# Edits to a minibinder against a hydroxyacylglutathione hydrolase family protein

The binder covers a surface of strands, loops and a helix on a hydroxyacylglutathione hydrolase family protein from Bacillota.

Target sequence: MMEINPVKAFSDNYIWVMEEGAEAVIVDPGEAGDVLAYLDKKALNLTAILLTHKHDDHIGGVRKILEKYPETPIFGPVETTDLATQVVKEGDTFNLFGKEVKVFKTAGHTEEHISFLIEDVLFSGDALFSGGCGRVFTGDYQAQYDALQKFNQL

Starting design, a 67-residue minibinder: QLPRRFPIIIKDKKWLVNYYMPKYPGSDEDEKREVELTKKEVKGLTLYEISKLIGEKMSKAEAARLQ

The two are predicted to dock like this:
Amino acid sequence: MMEINPVKAFSDNYIWVMEEGAEAVIVDPGEAGDVLAYLDKKALNLTAILLTHKHDDHIGGVRKILEKYPETPIFGPVETTDLATQVVKEGDTFNLFGKEVKVFKTAGHTEEHISFLIEDVLFSGDALFSGGCGRVFTGDYQAQYDALQKFNQL
Amino acid sequence: QLPRRFPIIIKDKKWLVNYYMPKYPGSDEDEKREVELTKKEVKGLTLYEISKLIGEKMSKAEAARLQ
């Protein structure tokens, strides 16, 4: 059974770790130290990194993590092409833990922001903020709207 | 302040938003919390509207917990 656990980052942030058996996938590692310690403590093998967008607090740990895990596939949008080994876009699919991951373009926060859906879990990065204040996504992105309605039909 | 990052579980006609807060003010220990949106509430909403709704539900839940 796949589990999802938080790792604290930047004192108030979380890096999400998907775990099944001894395998781990991390989402948006903005820093490396605590997630590397977490992987070591639980004897987990890193099998992928997922990036939702290019901001430093979501990508800042990647290069340090690769020092220990140099062969790790990195799935990310075109704006992360300097890090991503697998550039993915709206409608793409791939497998993690033998399960299908679906990619959705959820632009607005950044121009090429994406979200990942695996089983019934959506990693939406910064596309969905609690409180949403000060950001305007209304009317700008039909594909983003359509993706959200598709999520709502699952 | 309310967390920005949360995985969303889309299951059984609901969106379940899991987030983490200090167990109590000043705690080093975080505690998992959850709010839910119904598919009816989400239907036809833009990303901004859903984000705002999530924030409203979290704020209401946290206020109720703190008295």

The binder's first strand pairs with the target backbone at D120 and L122, and its N-terminal loop runs past target F129 and S130. Its second strand reaches target Y14, W16 and F151, while its helix lies against target L128 and L148. All structures and effects on binding are computed predictions, not measurements. Each trial starts from the best design so far, called the working design.

## Trial 1: Y20F

Our model estimates that Y20F leaves binding about the same. In the binder's second strand, either ring rests against target P6, Y14 and W16, and F20 adds a backbone hydrogen bond to Y14. The tyrosine hydroxyl appears dispensable, but the working design keeps Y20.

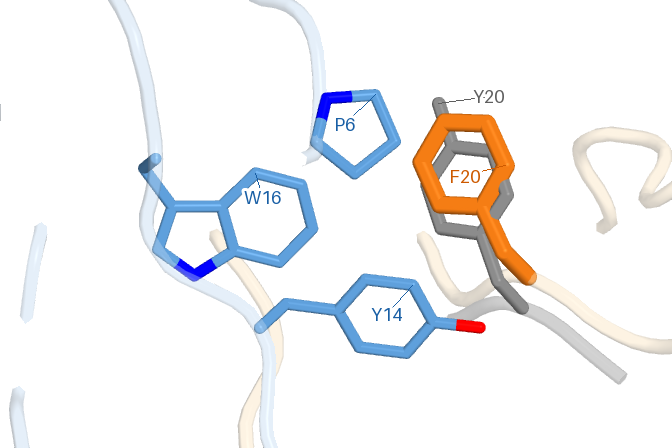
Y20F beside target P6, Y14 and W16, with the old side chain gray, the new one orange and target residues blue. The close-ups each come from a single predicted structure, whose polar contacts are dashed; the description keeps to bonds found in a majority of the models.

## Trial 2: R5N and L47F

Once R5N and L47F are made, the predicted interaction with the target is strengthened. In the binder's N-terminal loop, R5 lies against target N13 and H58 and forms a salt bridge with D57, whereas N5 hydrogen-bonds to target N13 and the Y14 backbone. In the helix, F47 keeps leucine's contacts with target A127, L128, Q144 and L148 and adds T106 and F151. The ring may fill this largely nonpolar site better, though neither edit can be credited alone. Both are carried forward.

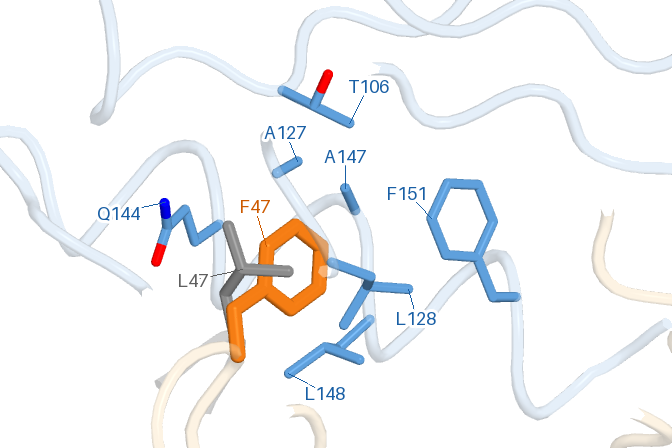
L47F among target T106, A127, L128, Q144, L148 and F151.

## Trial 3: P3N

Against the working design, P3N likely loses on predicted binding. Both loop residues touch target Y14 and form a backbone hydrogen bond to S130. Asparagine adds a hydrogen bond to Y14, while binder Y20 loses its own. Proline's rigidity may help shape the loop, and P3 stays.

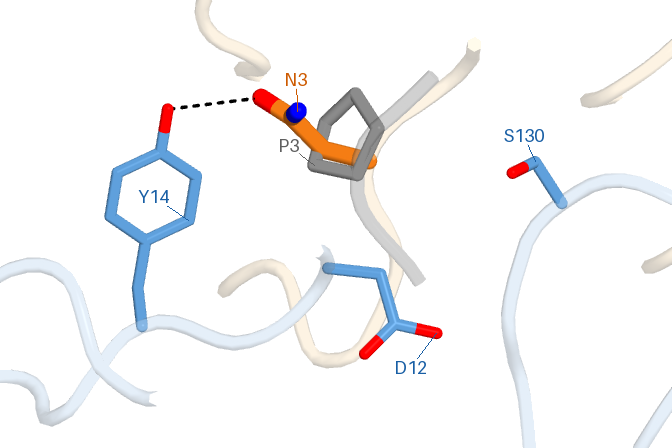
P3N near target D12, Y14 and S130.

## Trial 4: P3K and K43H

Our model estimates that P3K with K43H diminishes binding. Binder K3 reaches target S11 and D12 and still touches Y14, but gives up the backbone hydrogen bond to S130. Position 43, in another binder loop, only grazes target N152 before and after. Losing proline is again a plausible cost, although the edits are not separated. Neither is kept.

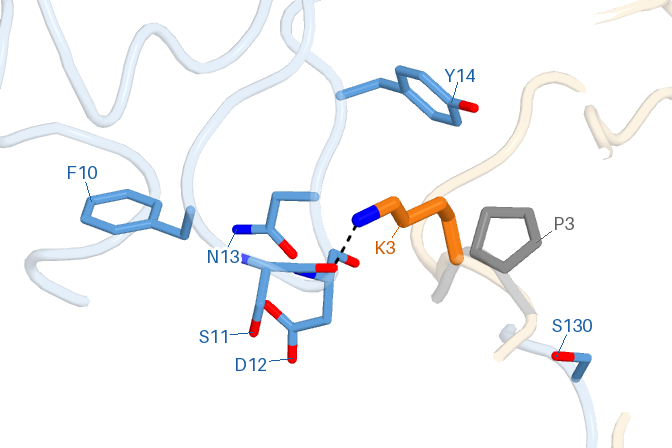
P3K near target S11, D12, Y14 and S130.

## Trial 5: F6K and P7G

Once F6K and P7G are made, the predicted interaction is severely undermined. Where the binder's loop enters its first strand, F6 covers target F129 and S130, and P7 meets target W16 and F123. The edited binder cannot be placed reliably, so its contacts are unknown. Trading nonpolar surface for charge and flexibility may unseat this segment. Both edits are discarded.

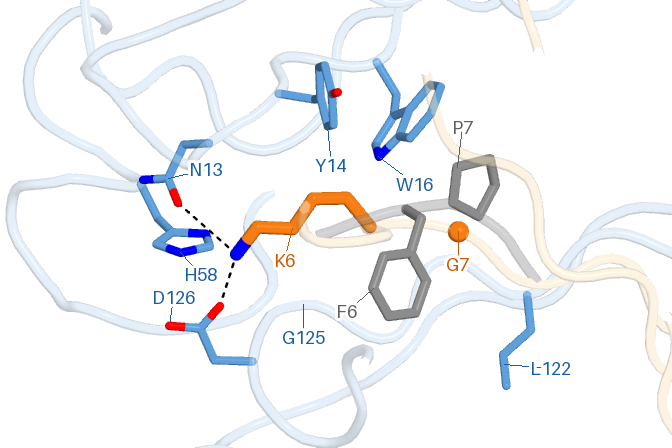
F6K and P7G with target Y14, W16, L122 and D126.

## Trial 6: F47V

Against the working design, F47V is expected to lose on binding. From the binder's helix, valine still reaches target Q144 and L148, but no longer T106, A127, L128 or F151. Its reach is shorter than that of leucine or phenylalanine, suggesting that the site rewards nonpolar bulk. F47 stays.

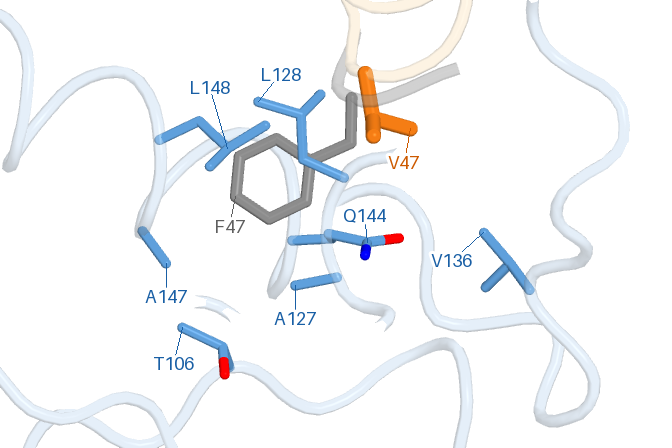
F47V among target T106, A127, L128, Q144 and L148.

## Trial 7: R4H and I10M

Our model estimates that R4H with I10M makes little difference to binding. In the binder's loop, H4 loses arginine's salt bridges to target D12 and D57 but retains the backbone bond to D12 and contact with F129. In the first strand, M10 reproduces isoleucine's backbone bond to target D120 and its contacts with L122, F151 and L154. These retained features may matter more than the charge pairs. Neither edit is adopted.

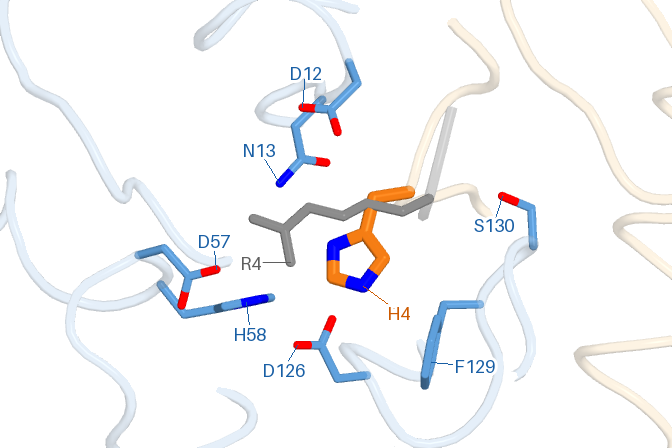
R4H near target D12, D57 and F129.

## Trial 8: F6L and N18S

With F6L and N18S in place, the modelled interaction is greatly weakened. Binder L6 touches target Y14 instead of F129 and S130, and binder S51 also loses its packing against F129. Position 18, in the second strand, has no lasting target contact either way. Loss of the ring is the likelier cause, though it is not tested alone. Both edits are dropped.

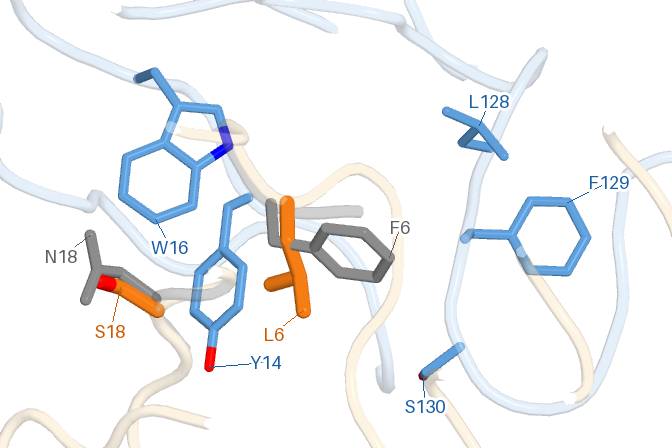
F6L and N18S with target Y14, W16, F129 and S130.

## Trial 9: N18F

Against the working design, N18F likely ties on predicted binding. The ring gives this second-strand position new contacts with target I4 and W16. Elsewhere, binder R4 parts from target F129, and binder M58 from target S130, so gains and losses may cancel. N18 stays.

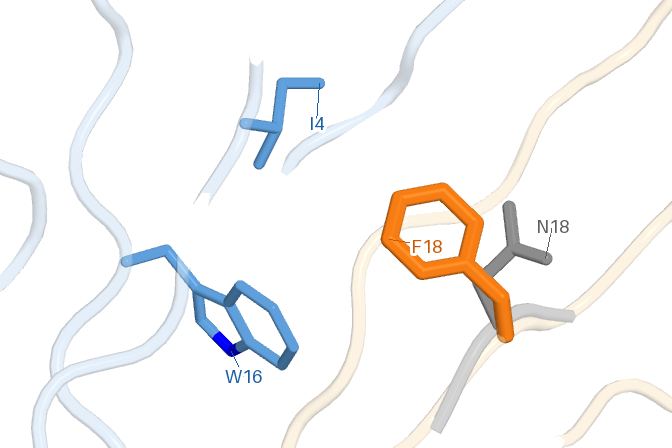
N18F beside target I4 and W16.

## Trial 10: I50E and K52R

Our model estimates that I50E with K52R sharply diminishes binding. In the binder's helix, I50 sits against target L128 and L148, while K52 only brushes target G132. The variant has no dependable bound arrangement. A carboxylate facing leucines seems more disruptive than an exchange of positive residues at the rim. Neither edit is kept.

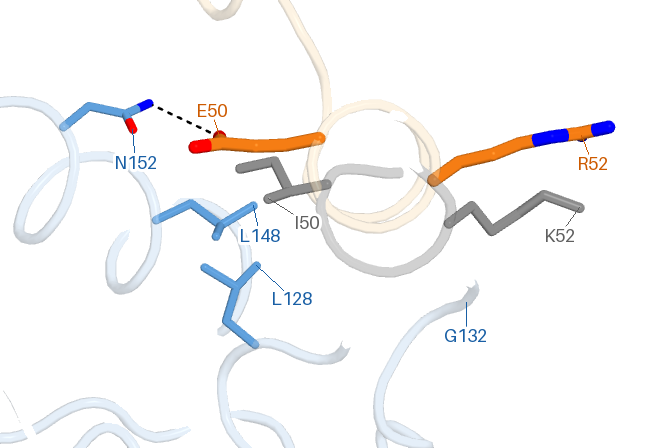
I50E and K52R with target L128, G132, L148 and N152.

## Trial 11: P7G and Y48E

Once P7G and Y48E are made, the predicted interaction is undermined. In the first strand, glycine gives up proline's contact with target F123 and scarcely reaches W16. In the helix, glutamate loses tyrosine's contact with target G132. Each edit removes packing surface, so either could be responsible. The working design is unchanged.

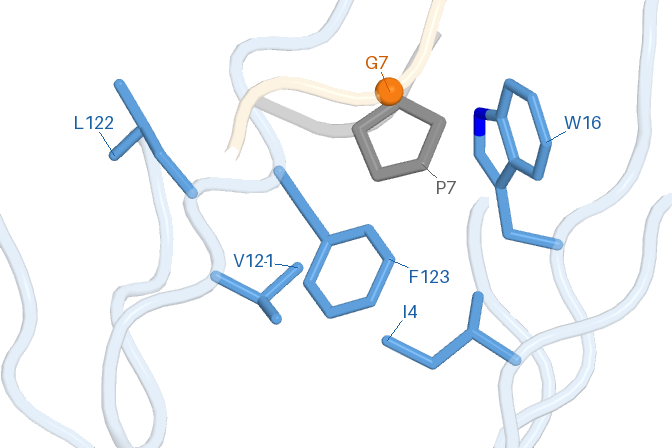
P7G near target I4, W16, V121 and F123.

## Trial 12: I9E and Y20M

Against the working design, I9E with Y20M is expected to tie on binding. Binder position 9, in the first strand, still touches target D120. M20 covers target P6, Y14 and W16 as tyrosine does, without the backbone hydrogen bond to Y14. Together with Y20F, this suggests that a sizeable nonpolar group suffices there. Neither edit is carried forward.

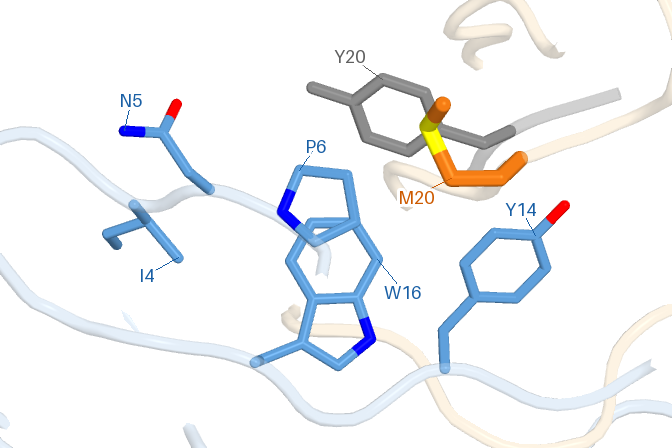
Y20M beside target P6, Y14 and W16.

## Trial 13: I50E

Our model estimates that I50E alone greatly diminishes binding. Isoleucine's fit against target L128 and L148 again gives way to a complex that cannot be modelled with confidence. This edit is thus enough to cause a loss like that in trial 10, probably because burying a charge against leucines is costly. I50 stays.

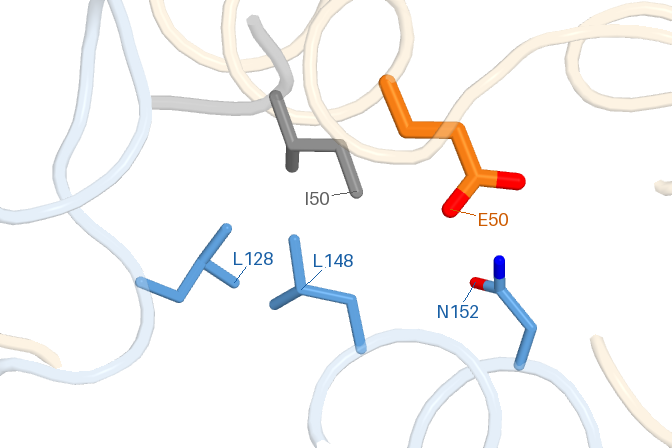
I50E near target L128, L148 and N152.

## Trial 14: W15M and D30W

Once W15M and D30W are made, the computed interaction is much weaker. In the second strand, binder W15 lies against target L128, L148 and F151 and hydrogen-bonds to N152, whereas methionine holds no stable contact. In the third strand, W30 rests on target K8 and Y14, which aspartate only skims. That gain apparently cannot replace W15, although the individual effects are unresolved. Both edits are discarded.

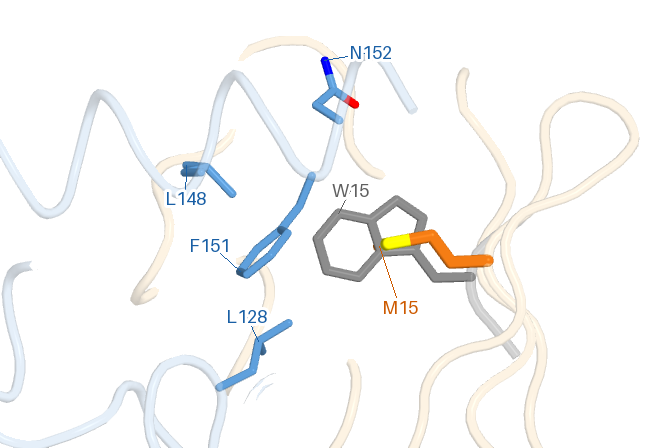
W15M among target L128, L148, F151 and N152.

## Trial 15: N5Q

Against the working design, N5Q likely loses on predicted binding. Binder N5 hydrogen-bonds to target N13 and the Y14 backbone, while glutamine makes only glancing contacts in the area. Binder W15 also loses touch with target L128. The extra methylene may carry the amide past its partners. N5 stays.

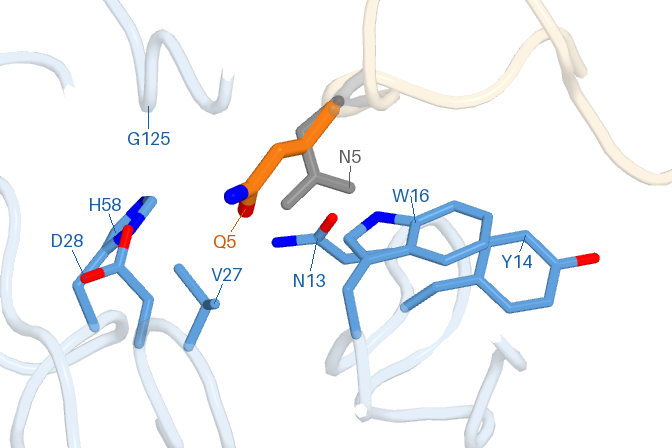
N5Q among target N13, Y14, W16, D28, H58 and G125.

## Trial 16: P7I

Our model estimates that P7I greatly boosts binding. In the first strand, isoleucine keeps proline's contacts with target W16 and F123 and adds I4 and V121. Binder N5 also settles against target N13, Y14 and W16, although binder R4 and I8 lose some contacts. Isoleucine suits a strand and probably fills this hydrophobic patch better than proline or glycine. The edit is carried forward.

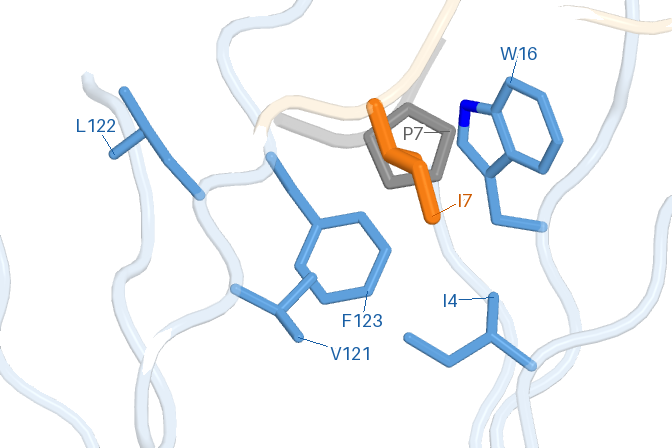
P7I among target I4, W16, V121 and F123.

## The design with R5N, P7I and L47F

The best design overall carries R5N, P7I and L47F. It is predicted to bind far better than the starting design, and its interface is modelled with confidence.

Final sequence: QLPRNFIIIIKDKKWLVNYYMPKYPGSDEDEKREVELTKKEVKGLTFYEISKLIGEKMSKAEAARLQ

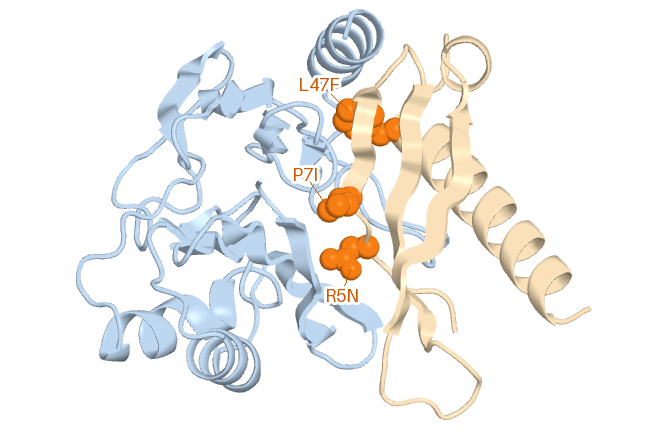
The final complex, with the target pale blue, the binder pale orange and the side chains changed by R5N, P7I and L47F as orange spheres.

## What this target wants from a binder

The predictions favor a strand paired with the target backbone, through binder I8 and I10, and well-filled hydrophobic patches around it. On the patch formed by target I4, W16, V121 and F123, isoleucine at binder position 7 gives the clearest gain. Around target L128 and L148, they favor a large nonpolar residue such as phenylalanine at binder position 47 and a hydrophobic one such as isoleucine at 50. Paired edits also suggest keeping the binder's aromatic F6 and W15.

In the binder's N-terminal loop, the preferred residues are proline at 3 and asparagine at 5, whose short amide reaches target N13 and Y14. Binder positions 4, 9, 10, 18 and 20 appear more tolerant, though only largely nonpolar residues were tried at 10 and 20.

The changes to avoid in the binder are a negative charge at 50, a small side chain at 47, a longer amide at 5 and replacement of P3. Glycine at 7 and loss of the rings at 6 or 15 are probably also unfavorable. New contacts alone do not ensure better predicted binding, especially when existing ones are lost in exchange.